The surface this binder covers is a short loop and the helices around it on a hemerythrin-like domain-containing protein. Methionines, a proline, an isoleucine and a tryptophan make much of it greasy, with charged residues alongside.

Target sequence: MNKVFDFMAQDHDRLDGIFKEFREVKNNDLKKAKSFFHDFKIGLQKHIVWEEEILFPIFENKTGMYETGPTAVMRMEHRQIKDFLEKIHDRILKGETSKIDELEKGLIEVLTAHNQKEESILYPWIDDSLSETERENVFTQMKNLPPEKYDQCCQ

Starting minibinder, 92 residues: GVTVKDVQNQFMKASKILNAMKAALDESDPDFKEYQRLKEEAAALFADWFNNLGKDAEKYLKEIQKLMKKIKPRHIIVAAKNGGAGLDLLNQ

In silico complex, binder last:
């Protein structure tokens, strides 16, 4: 059974790859740019929903830190990330891919620091705090999330 | 030296104690508000350390230990009296 760190960090790498593909074509092929960004946005929102519905509650319930603390910071950053995603998406739908450089830079800045905190501290902590049975249950919960939860990212 | 795990464990210990103190008290008790404030301080310190990518572990360990010295022994006894969260305190 993969650890939470391995699965989630690998998902970060997968999403980074999609975003790289988007950046390579965004000014050359609008149709491909729309497709890559769509995949990136949907994938990242799904990743965030796993965190907010399943992973962060593990930390929050064990520490009692709901309104303040590491995961409160991460939840706030998720709203910032969502805002960037929606603004970039809107520009792409209007064919304005040459006008997103500042939004793109802002997204990269927030997301890079955000992912480093998760991989350096939070995911390893979650793995250390879970028994083998509890970890199996985490992955089962991720697999069985109702699809409508993914539409409710970052509310 | 002091590791990331040492700091994490100390924050976990602090959280459990402060949660137990707060849970044992009526919301109107002035000690309830004191422990709520201490819990918020501990959480903010943990977030600060986390935002620093877990660097400076010895500094943050000392800071959380200093914060924990503000808990009065008699309040630990009150929290332990009724089981539940208080049992965690007795198992230290």
């Amino acid at each position: 059974m993969n650890k939470v760190f391995d699965f989630m960090a690998q998902d970060h790498d997968r999403l980074d790859g999609i975003f790289k593909e988007f950046r390579e074509v965004k000014n050359n092929d609008l149709k491909k740019a729309k497709s890559f960004f769509h995949d990136f946005k949907i994938g990242l929102q799904k990743h965030i929903v796993w965190e907010e519905e399943i992973l962060f509650p593990i930390f929050e319930n064990k520490t009692g830190m709901y309104e303040t603390g590491p995961t409160a910071v991460m939840r706030m950053e998720h709203r910032q990330i969502k805002d960037f995603l929606e603004k970039i998406h809107d520009r792409i739908l209007k064919g304005e891919t040459s006008k997103i450089d500042e939004l793109e830079k802002g997204l990269i800045e927030v997301l890079t620091a955000h992912n480093q905190k998760e991989e350096s501290i939070l995911y390893p902590w979650i793995d250390d705090s879970l028994s083998e049975t509890e970890r199996e249950n985490v992955f089962t919960q991720m697999k069985n999330l109702p699809p409508e939860k993914y539409d409710q990212c970052c509310q | 030296g002091v590791t990331v795990k040492d700091v994490q464990n100390q924050f976990m210990k602090a959280s459990k104690i402060l949660n137990a103190m707060k849970a044992a008290l009526d919301e109107s008790d002035p000690d309830f508000k004191e422990y709520q404030r201490l819990k918020e301080e501990a959480a903010a310190l943990f977030a600060d350390w986390f935002n620093n990518l877990g660097k400076d572990a010895e500094k943050y360990l000392k800071e959380i230990q200093k914060l924990m010295k503000k808990i009065k022994p008699r309040h630990i006894i009150v929290a332990a009296k009724n089981g539940g969260a208080g049992l965690d305190l007795l198992n230290q």

The binder meets this surface mainly through its first two helices. All structures and effects on binding here are computed, not measured. Each design is compared with the working design, the best so far, and only a better one passes its mutations on.

Do V4->M and S15->A reduce the binder's affinity? No, they are predicted to raise it, and both carry forward. On helix 1, the longer M4 just reaches the target's S120 and I121, where valine had no steady partner, while A15 keeps serine's contact with target T63. The extra reach may help, but neither mutation is tested alone.

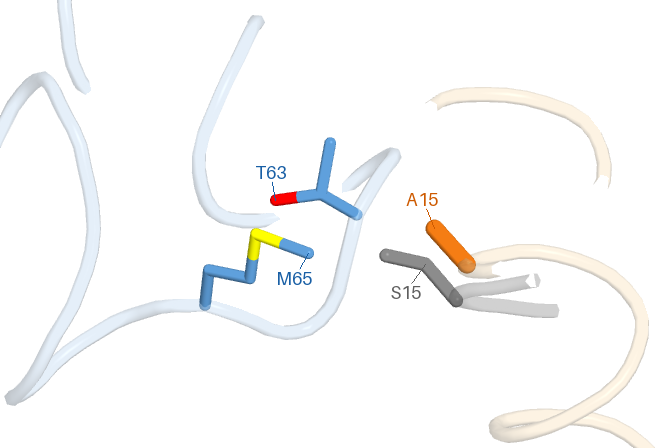
S15->A beside target T63 and M65, with the old side chain gray, the new one orange and target residues blue. Here and below, any dashes link polar atoms that lie close in one sampled model; the text follows the consensus of the predictions, so the two can differ.

Do K16->R and F50->E help or harm binding? They help, in the prediction, and join the working design. R16 hydrogen-bonds to the backbone of target K62 and T63, which lysine did not. On helix 2, E50 gives up the target's M74 and L122 and picks up V73 as the binder shifts. Arginine's new bonds plausibly explain the gain.

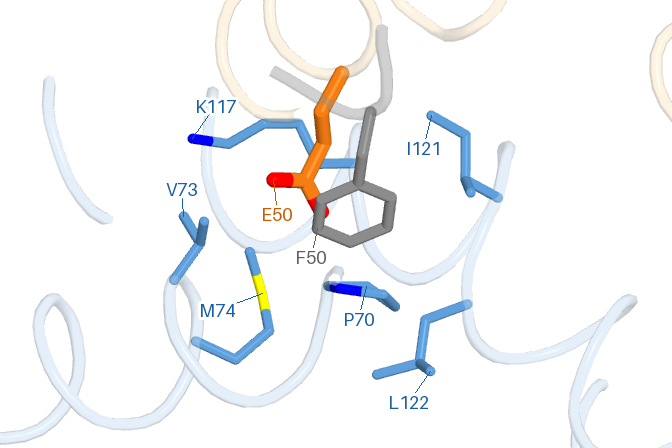
F50->E among target P70, V73, M74, K117, I121 and L122.

Is the design with Y35->N, A43->Q and L53->I worse at binding? Yes, it is predicted to be worse. Q43 gains a hydrogen bond to the backbone of target G69, but N35 no longer grazes target E67, and the binder's loop residue I53 loses target K117. Thinner packing may outweigh the new bond.

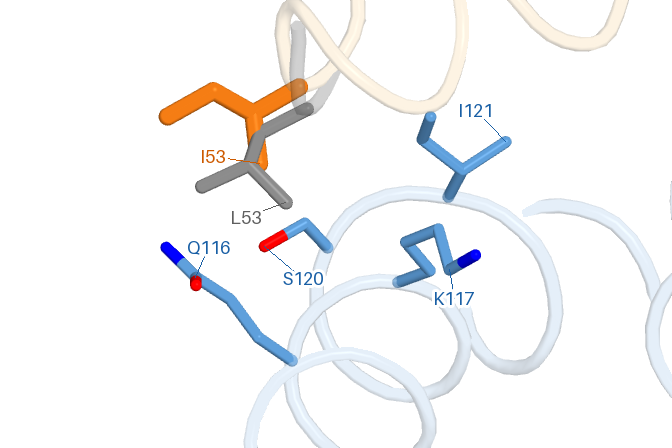
L53->I near target Q116 and K117.

Are M12->A and F46->I an upgrade? No, they are a large predicted downgrade. On helix 1, alanine cannot reach the target's T63 and W125 as methionine does, and on helix 2, I46 loses target M65. Shrinking both probably leaves the hydrophobic center underfilled.

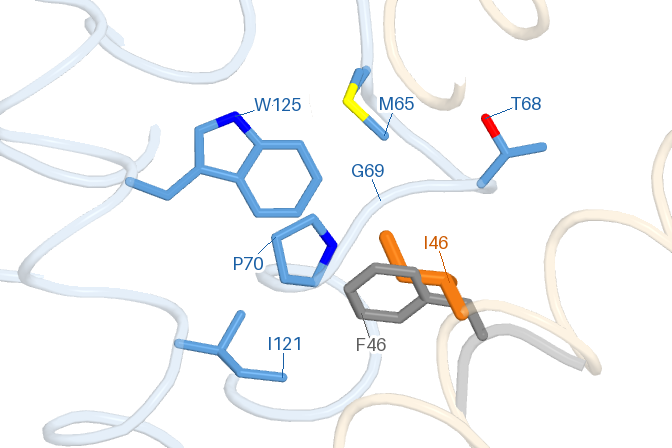
F46->I facing target M65, G69, P70 and W125.

Do Q8->K, E50->F and P73->A reduce affinity? No, predicted affinity stays about the same, so the working design stands. K8 adds a salt bridge to target D128, F50 recovers the target's M74 and L122, and A73 on helix 3 has no steady target contact. The binder also shifts and its M12 and A15 leave target M65, so gains and losses may cancel.

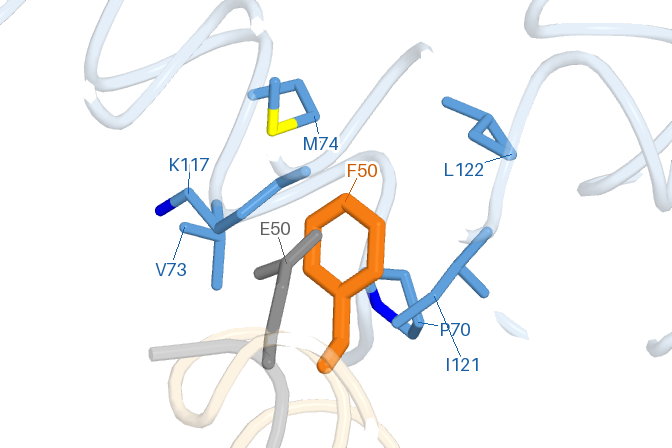
E50->F beside target P70, M74, I121 and L122.

Do M12->T, K39->Y and F46->N help or harm? They harm predicted binding badly. Both T12 and N46 lose the target's M65 and W125, and Y39 trades a salt bridge with target E67 for a hydrogen bond. Small polar side chains seem a poor match for that greasy patch.

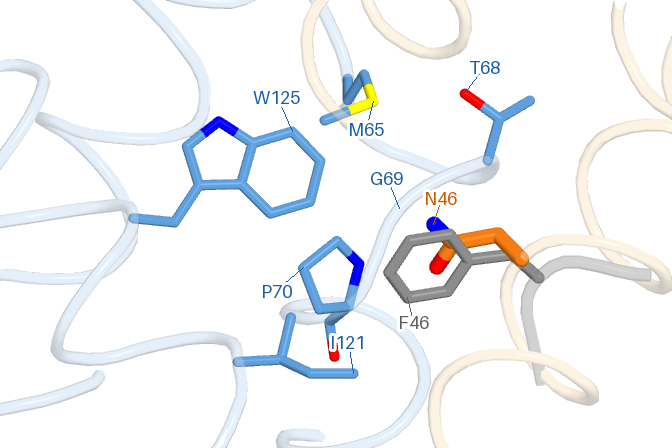
F46->N facing target M65, T68, G69, P70 and W125.

Does the design with L18->Q, A42->Q and F46->N bind less well? Yes, its predicted binding is far worse. In the working design, L18 and A42 lie by target T68, while F46 spans the target's M65, G69, P70 and W125. The variant cannot be placed reliably, so lost hydrophobic packing is only a guess.

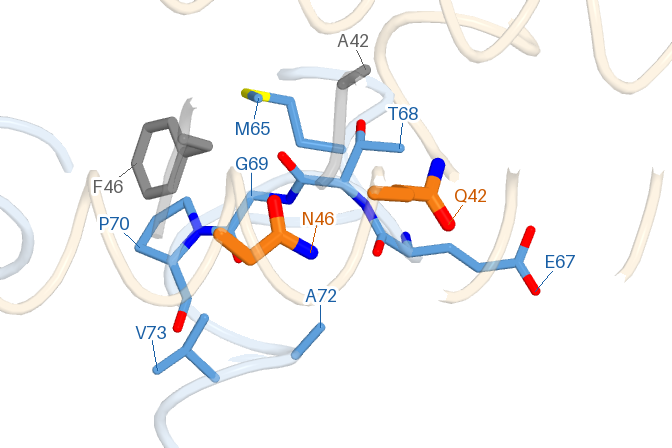
F46->N and A42->Q, laid onto the earlier design's pose, near target M65, T68 and P70.

Are Q8->I, M12->Q and A42->H a step up? No, the prediction is a long step down. The original Q8 and M12 both lean on target W125, and A42 sits against target T68. No trustworthy arrangement emerges for this complex, so contacts cannot say which mutation is responsible.

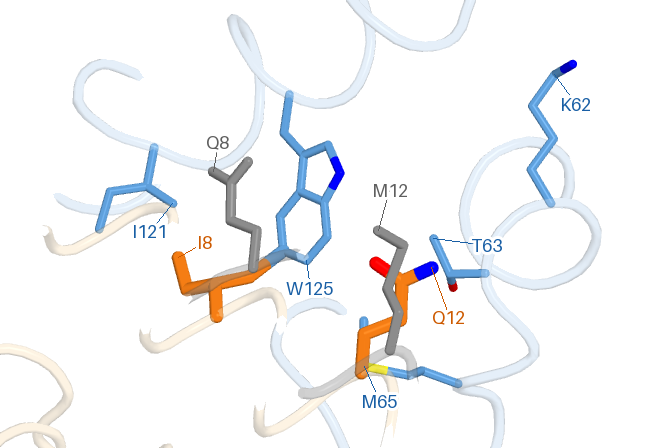
M12->Q and Q8->I near target T63, M65 and W125.

Do M12->F and E50->I lower affinity? Yes, predicted affinity falls sharply. F12 keeps the target's W125 but loses T63 and M65, I50 loses target V73, and the binder shifts. Being hydrophobic is apparently not enough at position 12, where flexible methionine may fit better than a rigid ring.

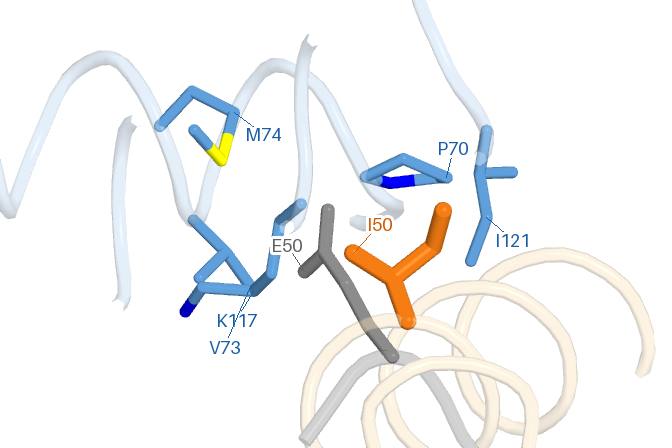
E50->I among target P70, V73, K117 and I121.

Are M12->H, A43->L and N51->Y helpful or harmful? Very harmful, as modelled. H12 hydrogen-bonds to the backbone of the target's T63 but lets go of M65 and W125. L43 stays against target T68, and Y51 loses asparagine's hydrogen bond to target K117. The new bond seems to be poor compensation.

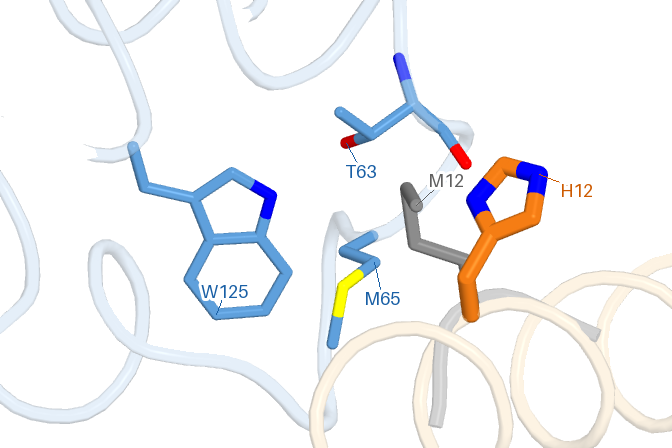
M12->H beside target T63, M65 and W125.

Is the design with K22->Y and L53->E a weaker binder? Yes, it is expected to be weaker. Y22 drops the salt bridge to target E67, and E53 leaves the target's Q116 and K117, only brushing I121. Either loss could contribute.

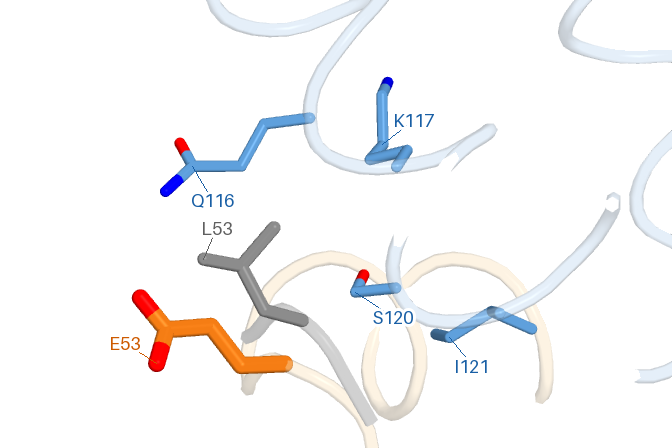
L53->E near target Q116, K117 and I121.

Are A42->V and E50->Q an upgrade? No, they are a predicted sideways move and are not kept. V42 touches target T68 as alanine does, and Q50 holds the target's P70, K117 and I121 while losing V73. The negative charge at position 50 appears dispensable.

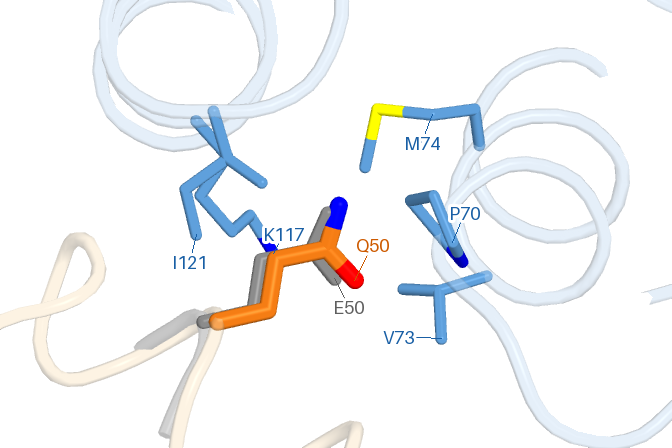
E50->Q among target P70, V73, K117 and I121.

Do A15->S, E50->Y and L53->G reduce affinity? No, they raise predicted affinity, and this becomes the working design. S15 hydrogen-bonds to target T68, and Y50 keeps glutamate's partners while adding target M74. Binder M4 also settles against target I121. G53 gives up the target's Q116 and K117, and binder K22 loses its salt bridge, so those contacts look expendable when others make up for them.

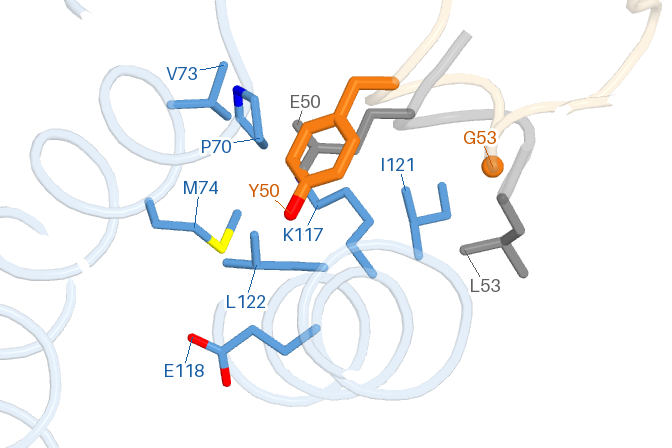
E50->Y and L53->G near target P70, V73, M74, K117 and I121.

Do M12->H and F46->H help or harm? They harm computed binding. H12 retains only target T63, and H46 keeps most of phenylalanine's neighbors but not target M65. With both histidines out of contact with that methionine, these smaller, more polar rings probably cover it poorly.

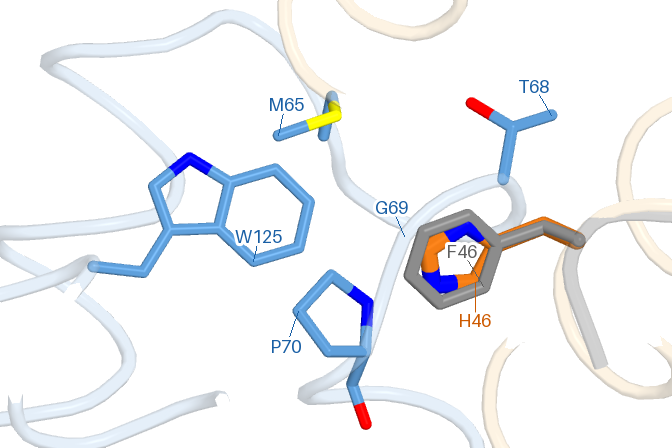
F46->H facing target M65, T68, G69, P70 and W125.

Is the design with F46->W and Y50->L worse at binding? Yes, far worse in the prediction. W46 touches the same target residues as phenylalanine, and L50 loses only target M74. The contacts do not explain so large a drop.

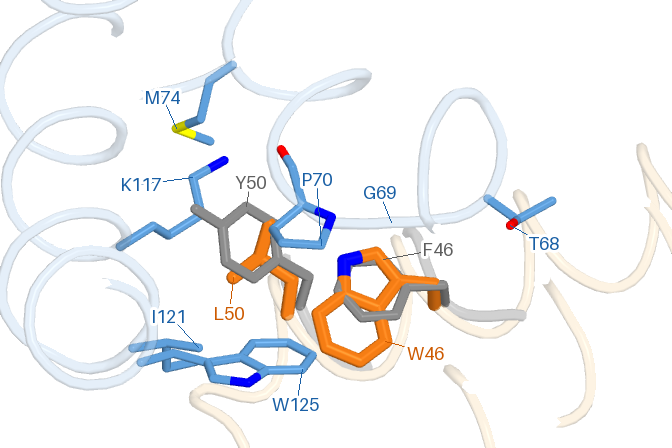
F46->W and Y50->L near target P70, M74, I121 and W125.

Do R16->L, F46->H and G54->L improve on the working design? No, they are a predicted downgrade. Leucine cannot make arginine's hydrogen bonds to the backbone of target K62 and T63, and H46 loses the target's M65 and W125. In the binder's loop, L54 gains firmer contact with target I121, apparently too little to compensate.

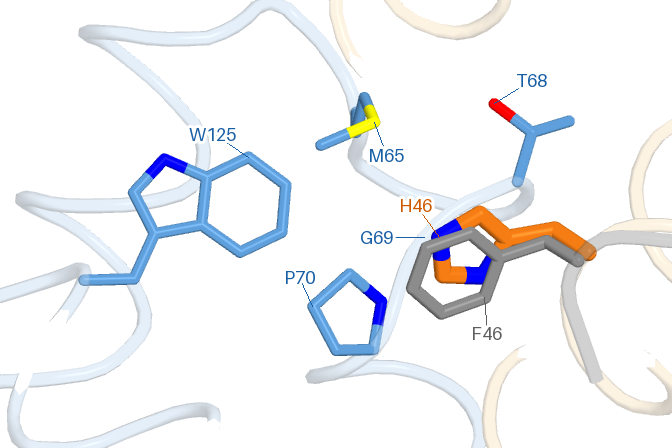
F46->H beside target M65, P70 and W125.

The best design overall is the one that adds A15->S, E50->Y and L53->G. It differs from the start by V4->M, K16->R, F50->Y and L53->G, with position 15 back at serine. Its predicted binding is far better than the start's, and its interface is modelled with confidence.

Final sequence: GVTMKDVQNQFMKASRILNAMKAALDESDPDFKEYQRLKEEAAALFADWYNNGGKDAEKYLKEIQKLMKKIKPRHIIVAAKNGGAGLDLLNQ

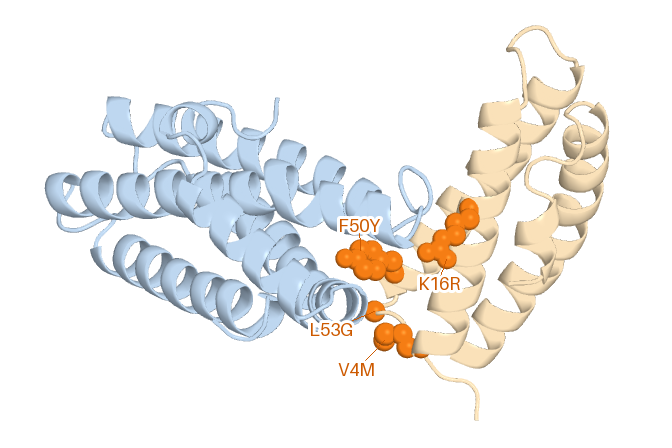
The whole final complex, with the target pale blue, the binder pale orange and side chains that differ from the start as orange spheres.

For this target, the predictions favor a hydrophobic center built from the binder's M12 and F46, a flexible chain and an aromatic ring that share the target's M65 and W125. Every design replacing either fares worse, though always with other mutations present. Binder position 50 is more tolerant: glutamate, glutamine and phenylalanine appear in comparable designs, and the best has a tyrosine reaching both V73 and M74 on the target.

Around that center, the favored design matches polar partners. R16 and N19 hydrogen-bond to the target's backbone from K62 to G64, S15 to target T68 and N51 to target K117, while K5 and K39 pair with the target's D128 and E67. The predictions argue against smaller, more polar or bulkier residues at binder positions 12 and 46, and against giving up hydrophobic packing to gain a hydrogen bond.